The target is an iron (metal) dependent repressor of the DtxR family, from Bacillota.

Target sequence: MQIKESAENYLEMILILKEQIGRVRSIDIANELGFTKPSVSVAMKKLREGGYIHVDENGYITLEEKGYEIASQIYDRHQTLTNLLVSAGVSKDTAAKDACKIEHVISSESYQCIKRYFLQNK

Starting minibinder: MFDEIKKKVDKLAAELEELKKEPPSKEVLKRFKEMYQTAEAYLRYVQEQLDELRAEGASKKERMQWAKLLARLRILQPKIEEEIVKN

Computed backbone of the complex, before any changes:
Amino acid sequence: MQIKESAENYLEMILILKEQIGRVRSIDIANELGFTKPSVSVAMKKLREGGYIHVDENGYITLEEKGYEIASQIYDRHQTLTNLLVSAGVSKDTAAKDACKIEHVISSESYQCIKRYFLQNK
Amino acid sequence: MFDEIKKKVDKLAAELEELKKEPPSKEVLKRFKEMYQTAEAYLRYVQEQLDELRAEGASKKERMQWAKLLARLRILQPKIEEEIVKN
Repeated sequence: MQIKESAENYLEMILILKEQIGRVRSIDIANELGFTKPSVSVAMKKLREGGYIHVDENGYITLEEKGYEIASQIYDRHQTLTNLLVSAGVSKDTAAKDACKIEHVISSESYQCIKRYFLQNK
Repeated sequence: MFDEIKKKVDKLAAELEELKKEPPSKEVLKRFKEMYQTAEAYLRYVQEQLDELRAEGASKKERMQWAKLLARLRILQPKIEEEIVKN
């Protein structure tokens, strides 16, 4: 699964917003990320064409199966890496920022091993 | 099979919200750790079921409901981790 880091961030945001407000439109994403509405519209079109999201006739966005997998994996990595860094003594702000950078590039093998090591030593 | 595991995940999510209301203690921490292991077991089971459905060429609708449940567990488990880290 090799899509751009920015696409992964959009998918993660769709997942988060769906859990928070139930129904998601491009404007909700633009507001949350601080991006322009045209930029978000272009990204949504690409994700739709790639089969990651569906957009209904009213503009509501839902995740497809591929979208759920990517979004949930990135969300899990983001939150767990933040928790691990905080547990190691990193400040919350720094931990969240660094987790955001790491979550897109870390291999599944490395992530699972680090996660397991963290839980054994806590 | 799906309905049974979904009910278990619902129960686990509800238990998390109830336990978060308790004052910190060694007993509460132990319970969060148990919940984490339970979430991990559910995650493995749901992942395995989804993998089997894909291998069998199951319908998109059936795969989607399992994919959604898997995503839900991936949201829930870090929330339990956060409670563990707070101690």

All structures and binding outcomes here are computed predictions, not laboratory measurements.

## Glycine at 73

Binder Leu73, in helix 3, makes no steady contact with the target. What does Leu73Gly do?

Result: The replacement is predicted to be neutral, and the starting design remains the parent. Glycine makes no steady contact either, so the interface probably does not depend on this side chain.

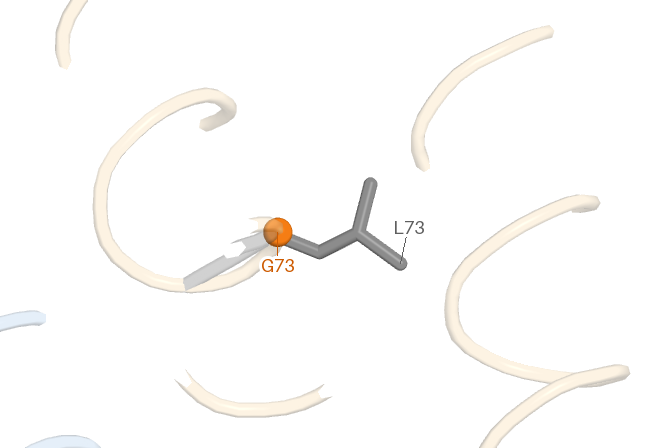
Leu73Gly has no target residue close enough to draw; close-ups show old side chains in gray, new ones in orange and target residues in blue. Throughout, dashed lines are the polar contacts of just the one model drawn; the text counts only contacts that most of the models share.

## Positions 77 and 81

In binder helix 3, Gln77 hydrogen-bonds to target Lys115, while Glu81 bonds to target Thr80 and Asn83 but sits near the like-charged Asp76. How do Gln77Glu and Glu81Ser fare together?

Result: They are predicted to be highly advantageous, and this variant becomes the parent. Binder Glu77 and Glu40 form salt bridges with target Lys115, and Ser81 touches target Leu119. The new charge pairing or the relief of repulsion at 81 may explain the gain, although Glu77 is itself near target Asp76.

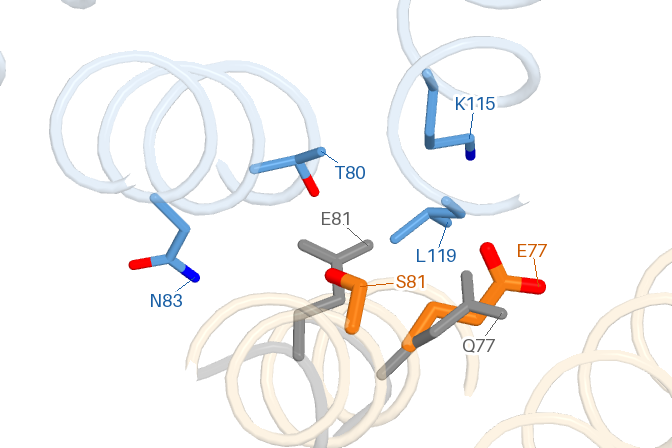
Gln77Glu and Glu81Ser, with target Thr80, Asn83, Lys115 and Leu119.

## Histidine at 74

Binder Arg74, in helix 3, hydrogen-bonds to target Ser72 and the backbone of Glu69. What happens with Arg74His?

Result: This variant is more likely to bind, by the model, and is carried forward. Histidine lies against target Ser72, Gln73 and Asp76 and hydrogen-bonds to Asp76, while binder Gln47 gains a bond to target Glu69. The compact, polar ring seems to suit this patch.

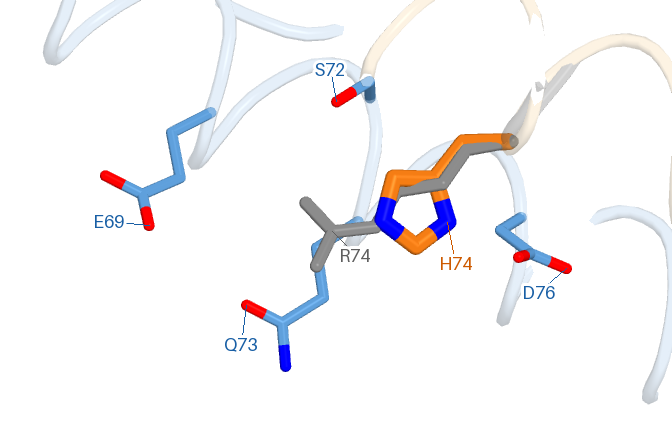
Arg74His, with target Glu69, Ser72, Gln73 and Asp76.

## Positions 54, 70 and 75

Arg54, in binder helix 2, forms salt bridges with target Glu65 and Glu69. In helix 3, Leu70 grazes target Glu69, and Ile75 rests on target Glu19 and Tyr75. What comes of Arg54Gln, Leu70Gln and Ile75His?

Result: The set is predicted to be very damaging. His75 bonds to target Glu19, but both glutamines only brush the target. Lost charge pairing or reduced hydrophobicity could be responsible.

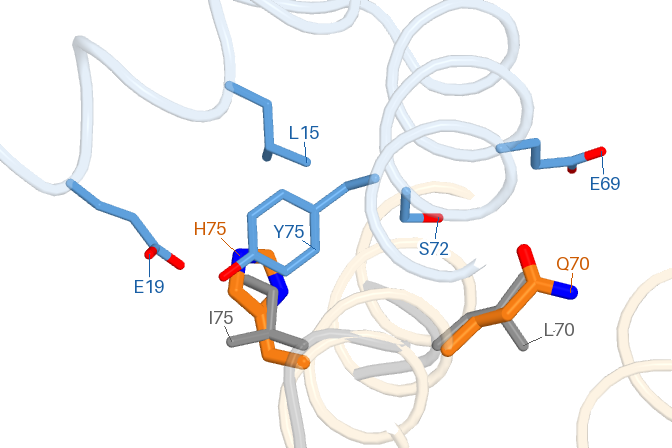
Ile75His and Leu70Gln, with target Leu15, Glu19, Glu69, Ser72 and Tyr75.

## Positions 36, 50 and 63

Tyr36, in binder helix 2, bonds to target Lys115 and packs against Leu119. Binder Leu50 and Arg63 both contact target Glu65, the arginine through a salt bridge. What about Tyr36Val, Leu50Ser and Arg63His?

Result: These replacements are expected to hurt badly. Val36 and Ser50 hardly reach the target, and His63 lacks the salt bridge. The shorter side chains probably thin the interface at both ends.

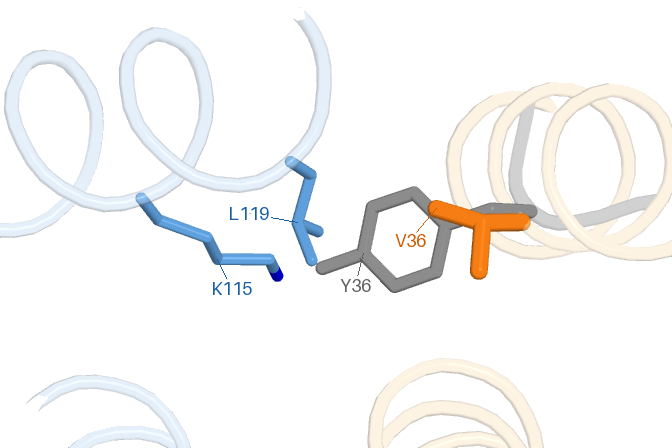
Tyr36Val, with target Lys115 and Leu119.

## Positions 7 and 68

Lys7, in binder helix 1, has no steady target contact, while Lys68, in helix 3, leans on target Tyr68. Do Lys7Ala and Lys68Gln matter?

Result: The pair is predicted to be tolerated without gain, so the parent stays. Gln68 keeps the ring contact, suggesting that it needs no positive charge.

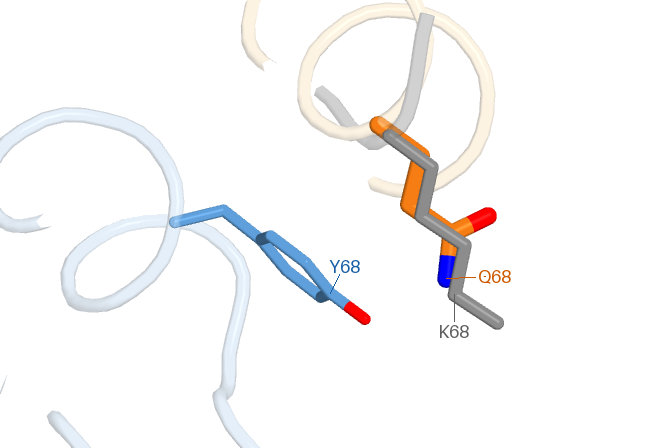
Lys68Gln, with target Tyr68.

## Positions 67 and 81

Binder Ala67, in helix 3, sits against target Glu65, and Ser81 now bonds to target Asn83 and touches Leu119. How does the binder take Ala67Lys and Ser81His?

Result: It is far less likely to bind, by the model, and no reliable pose emerges. Crowding at the small Ala67 site is plausible, but histidine could also be responsible.

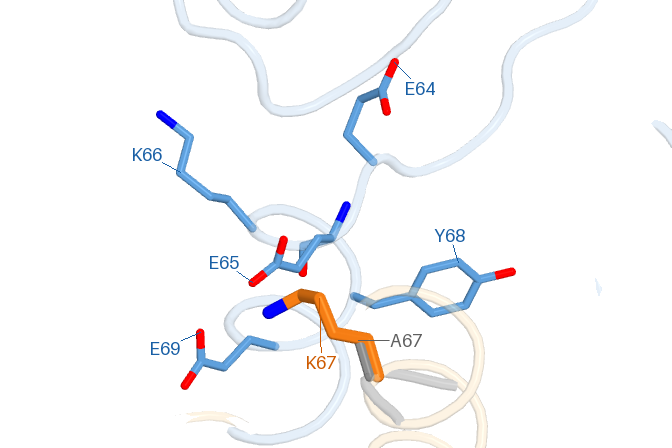
Ala67Lys laid onto the parent's pose, with target Glu64, Glu65, Lys66, Tyr68 and Glu69.

## Positions 54, 85 and 87

Binder Arg54 pairs with target Glu65 and Glu69. At the binder's C-terminal end, Val85 touches target Asn83 and Ser87, and Asn87 grazes target Lys122. What follows from Arg54Gln, Val85Leu and Asn87Glu?

Result: The combination is predicted to be neutral and is not kept. Gln54 hydrogen-bonds to both glutamates, Leu85 also reaches target Leu84, Leu119 and Lys122, and Glu87 remains marginal. The salt bridges appear replaceable here, though leucine may be offsetting a loss.

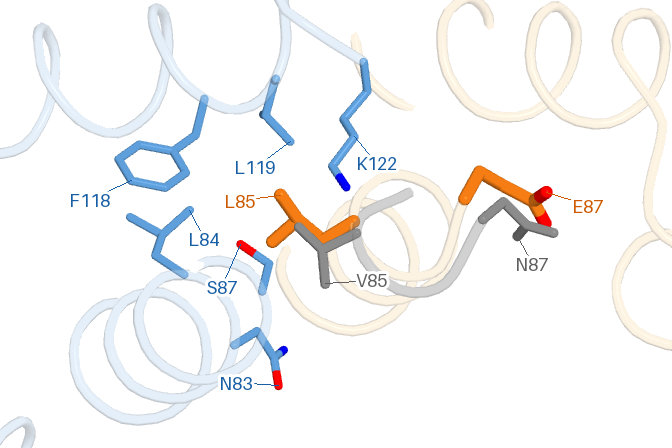
Val85Leu and Asn87Glu, with target Asn83, Leu84, Ser87, Phe118, Leu119 and Lys122.

## Positions 45, 77 and 81

Tyr45, in binder helix 2, makes no steady target contact. Binder Glu77 lies near the like-charged target Asp76, and Ser81 contacts target Asn83 and Leu119. What do Tyr45Ala, Glu77Ala and Ser81Leu bring?

Result: Together they are predicted to be beneficial, giving a new parent. Ala45 stays off the interface, Ala77 removes the unfavorable charge, and Leu81 settles against target Thr80 and Phe118. Less repulsion and better hydrophobic packing are both likely explanations.

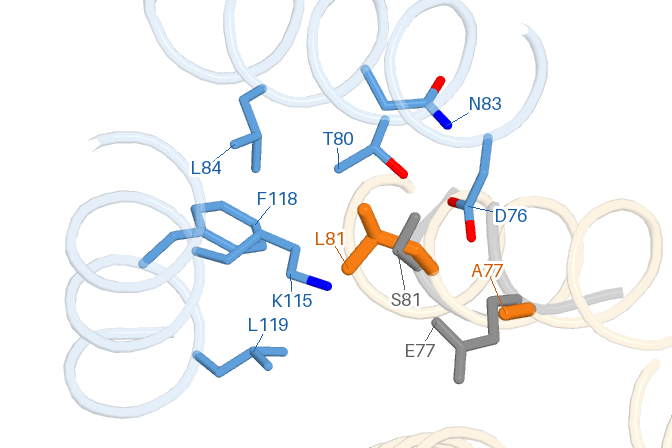
Ser81Leu and Glu77Ala, with target Asp76, Thr80, Asn83, Leu84, Lys115, Phe118 and Leu119.

## Lysine at 63

Binder Arg63, in helix 3, forms a salt bridge with target Glu65. What is the effect of Arg63Lys?

Result: Predicted binding is about the same, and the parent stands. Lysine touches Glu65 without the bridge, so that particular link seems dispensable, at least with the charge retained.

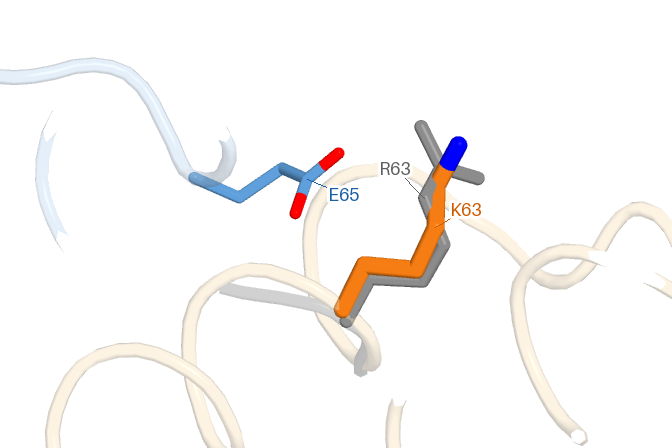
Arg63Lys, with target Glu65.

## Positions 54 and 78

Binder Arg54 bridges target Glu65 and Glu69, and Pro78, in helix 3, nestles against target Asp76 and Gln79. How do Arg54Lys and Pro78Asn perform?

Result: The pair is predicted to be strongly deleterious. Lys54 keeps only the Glu69 bridge, and Asn78 trades target Asp76 for a hydrogen bond to Tyr75. Removing proline may reshape the helix, but either replacement could carry the cost.

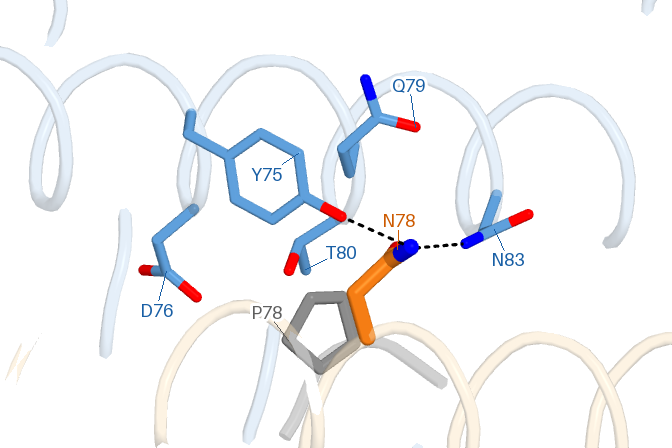
Pro78Asn, with target Tyr75, Asp76, Gln79, Thr80 and Asn83.

## Positions 64, 70 and 74

Along binder helix 3, Met64 covers target Glu64, Glu65 and Tyr68, Leu70 touches target Glu69, and His74 bonds to target Asp76. What happens with Met64Tyr, Leu70Lys and His74Thr?

Result: A large drop in binding is predicted. Tyr64 bonds to the backbone of target Leu63 and Lys70 pairs with target Glu69, yet Thr74 loses the Asp76 bond and the Gln73 contact. Those losses may outweigh the additions.

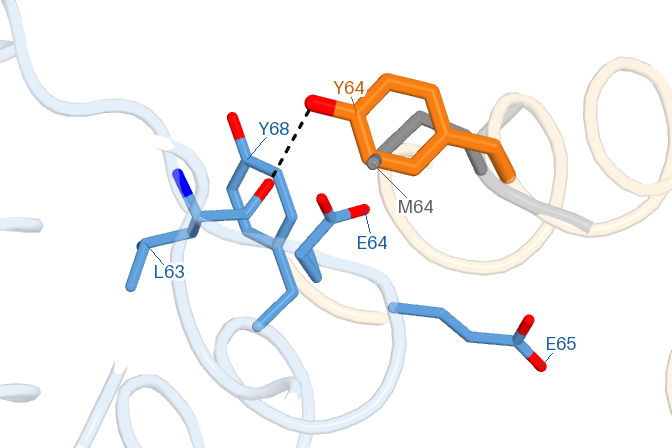
Met64Tyr, with target Leu63, Glu64, Glu65 and Tyr68.

## Arginine at 74

Binder His74 contacts target Ser72, Gln73 and Asp76. What does His74Arg do in the current parent?

Result: This reversal is expected to hurt greatly. Arginine bonds to target Ser72 and the Glu69 backbone rather than Asp76, and binder Gln47 and Leu50 lose target contacts. As a lone replacement, it is good evidence that histidine fits better.

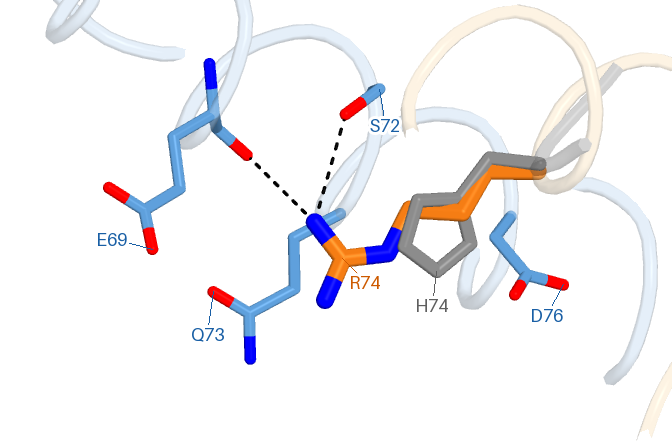
His74Arg, with target Glu69, Ser72, Gln73 and Asp76.

## Positions 68 and 74

Binder Lys68 rests on target Tyr68, and His74 hydrogen-bonds to target Asp76. How do Lys68Arg and His74Phe compare?

Result: This variant is less likely to bind, by the model. Both new side chains keep their packing partners, but phenylalanine cannot make the hydrogen bond. A ring alone may be insufficient, though arginine could contribute to the decline.

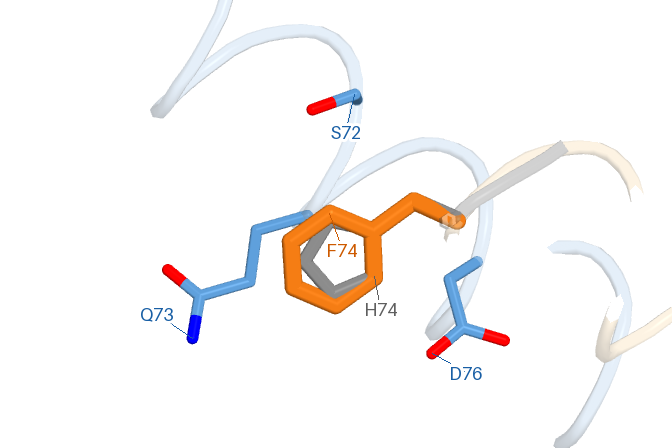
His74Phe, with target Ser72, Gln73 and Asp76.

## Positions 68 and 85

Binder Lys68 touches target Tyr68, while Val85 contacts target Asn83, Ser87, Phe118 and Lys122. What about Lys68Gln with Val85Thr?

Result: The replacements are predicted to be tolerated, leaving the parent in place. Gln68 retains its contact, and Thr85 keeps only target Ser87. This edge of the interface appears forgiving.

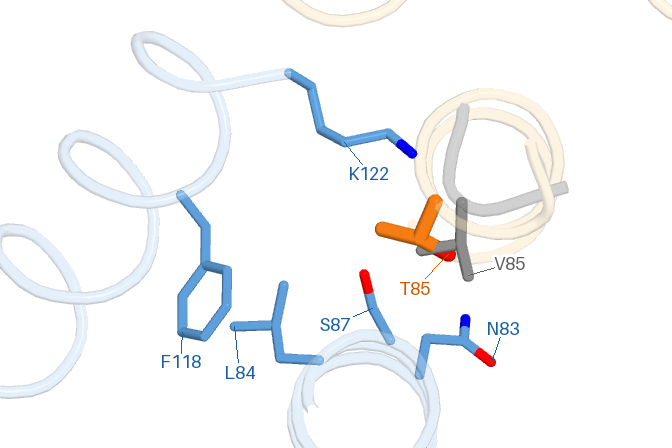
Val85Thr, with target Asn83, Leu84, Ser87, Phe118 and Lys122.

## Positions 36, 63 and 74

Binder Tyr36 bonds to target Lys115, Arg63 pairs with target Glu65, and His74 bonds to target Asp76. What comes of Tyr36Trp, Arg63Asn and His74Gln?

Result: The model rates the set as severely damaging to binding. Trp36 packs against target Phe118 and Leu119, Asn63 still touches Glu65, and Gln74 bonds to target Ser72 and the Gln73 backbone. The original polar links all vanish, which may explain the decline.

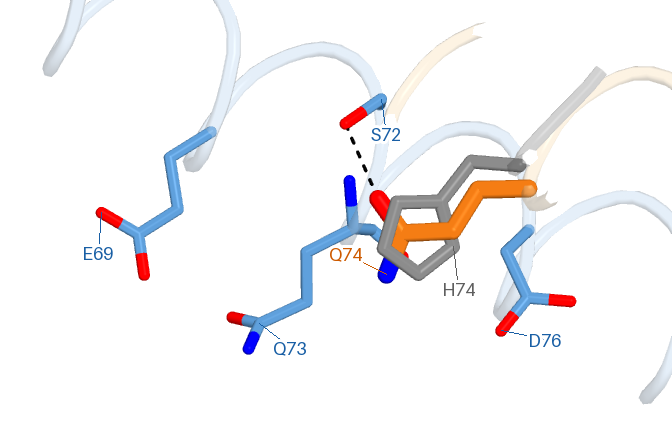
His74Gln, with target Glu69, Ser72, Gln73 and Asp76.

## Isoleucine at 71

Binder Ala71, in helix 3, lies against target Tyr68. How does Ala71Ile fare?

Result: It is predicted to be highly deleterious. Isoleucine additionally reaches target Ser72, but binder Leu50 and Lys68 lose their hold on target Glu65 and Tyr68, respectively. The branched side chain probably wedges the surfaces apart.

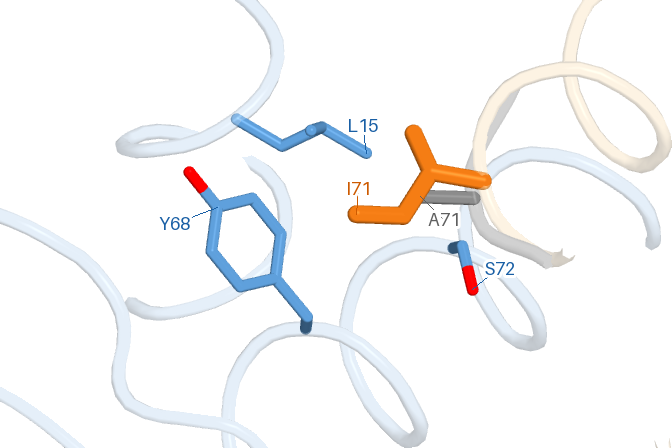
Ala71Ile, with target Leu15, Tyr68 and Ser72.

## Asparagine at 47

Binder Gln47, in helix 2, hydrogen-bonds to target Glu69. Does Gln47Asn change anything?

Result: The predicted effect is neutral, and the parent is retained. The shorter asparagine loses steady contact, so this bond is unlikely to explain, by itself, the declines in other variants lacking it.

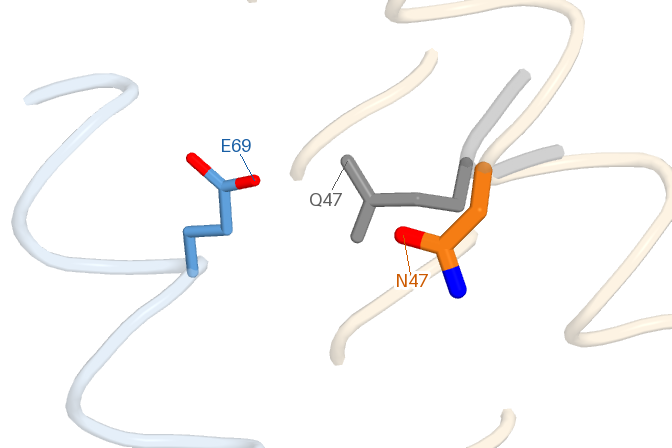
Gln47Asn, with target Glu69.

## Phenylalanine at 43

Binder Leu43, in helix 2, only skims target Asp76. What does Leu43Phe do?

Result: It is expected to hurt, and is not kept. Phenylalanine makes no steady target contact, and binder Gln47 and Leu50 lose theirs. The ring may shift helix 2, though the contacts leave the cause unclear.

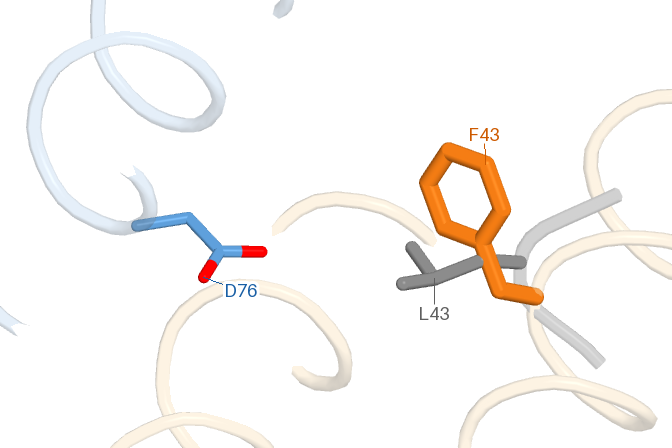
Leu43Phe, with target Asp76.

## What the predictions favor

The best design carries Tyr45Ala, Arg74His, Gln77Ala and Glu81Leu. By the model, it is far more likely to bind than the starting design, and its interface is confidently predicted.

Final sequence: MFDEIKKKVDKLAAELEELKKEPPSKEVLKRFKEMYQTAEAYLRAVQEQLDELRAEGASKKERMQWAKLLARLHILAPKILEEIVKN

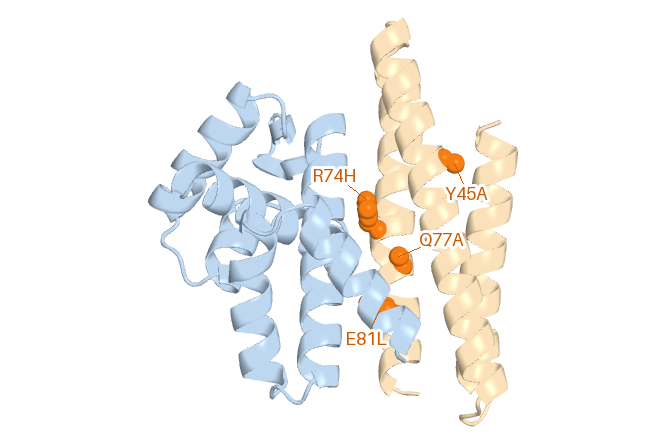
The final complex, with the target pale blue, the binder pale orange and side chains that differ from the start as orange spheres.

The predictions favor an interface carried by binder helix 3, with support from helix 2. The clearest preferences are histidine at 74, bonded to target Asp76, and a small side chain at 71, facing target Tyr68. Hydrophobic Leu81 beside target Phe118 and uncharged Ala77 are favored as part of a combination.

Binder Tyr36 near target Lys115, Arg54 near target Glu65 and Glu69, and Met64, Ala67, Leu70, Ile75 and Pro78 look worth keeping, although none was replaced alone. Binder positions 47, 63, 68 and 85 accept some variation. The predictions argue against extra bulk at binder positions 43 and 71, and more tentatively against acidic side chains at 77 and 81, close to target Asp76.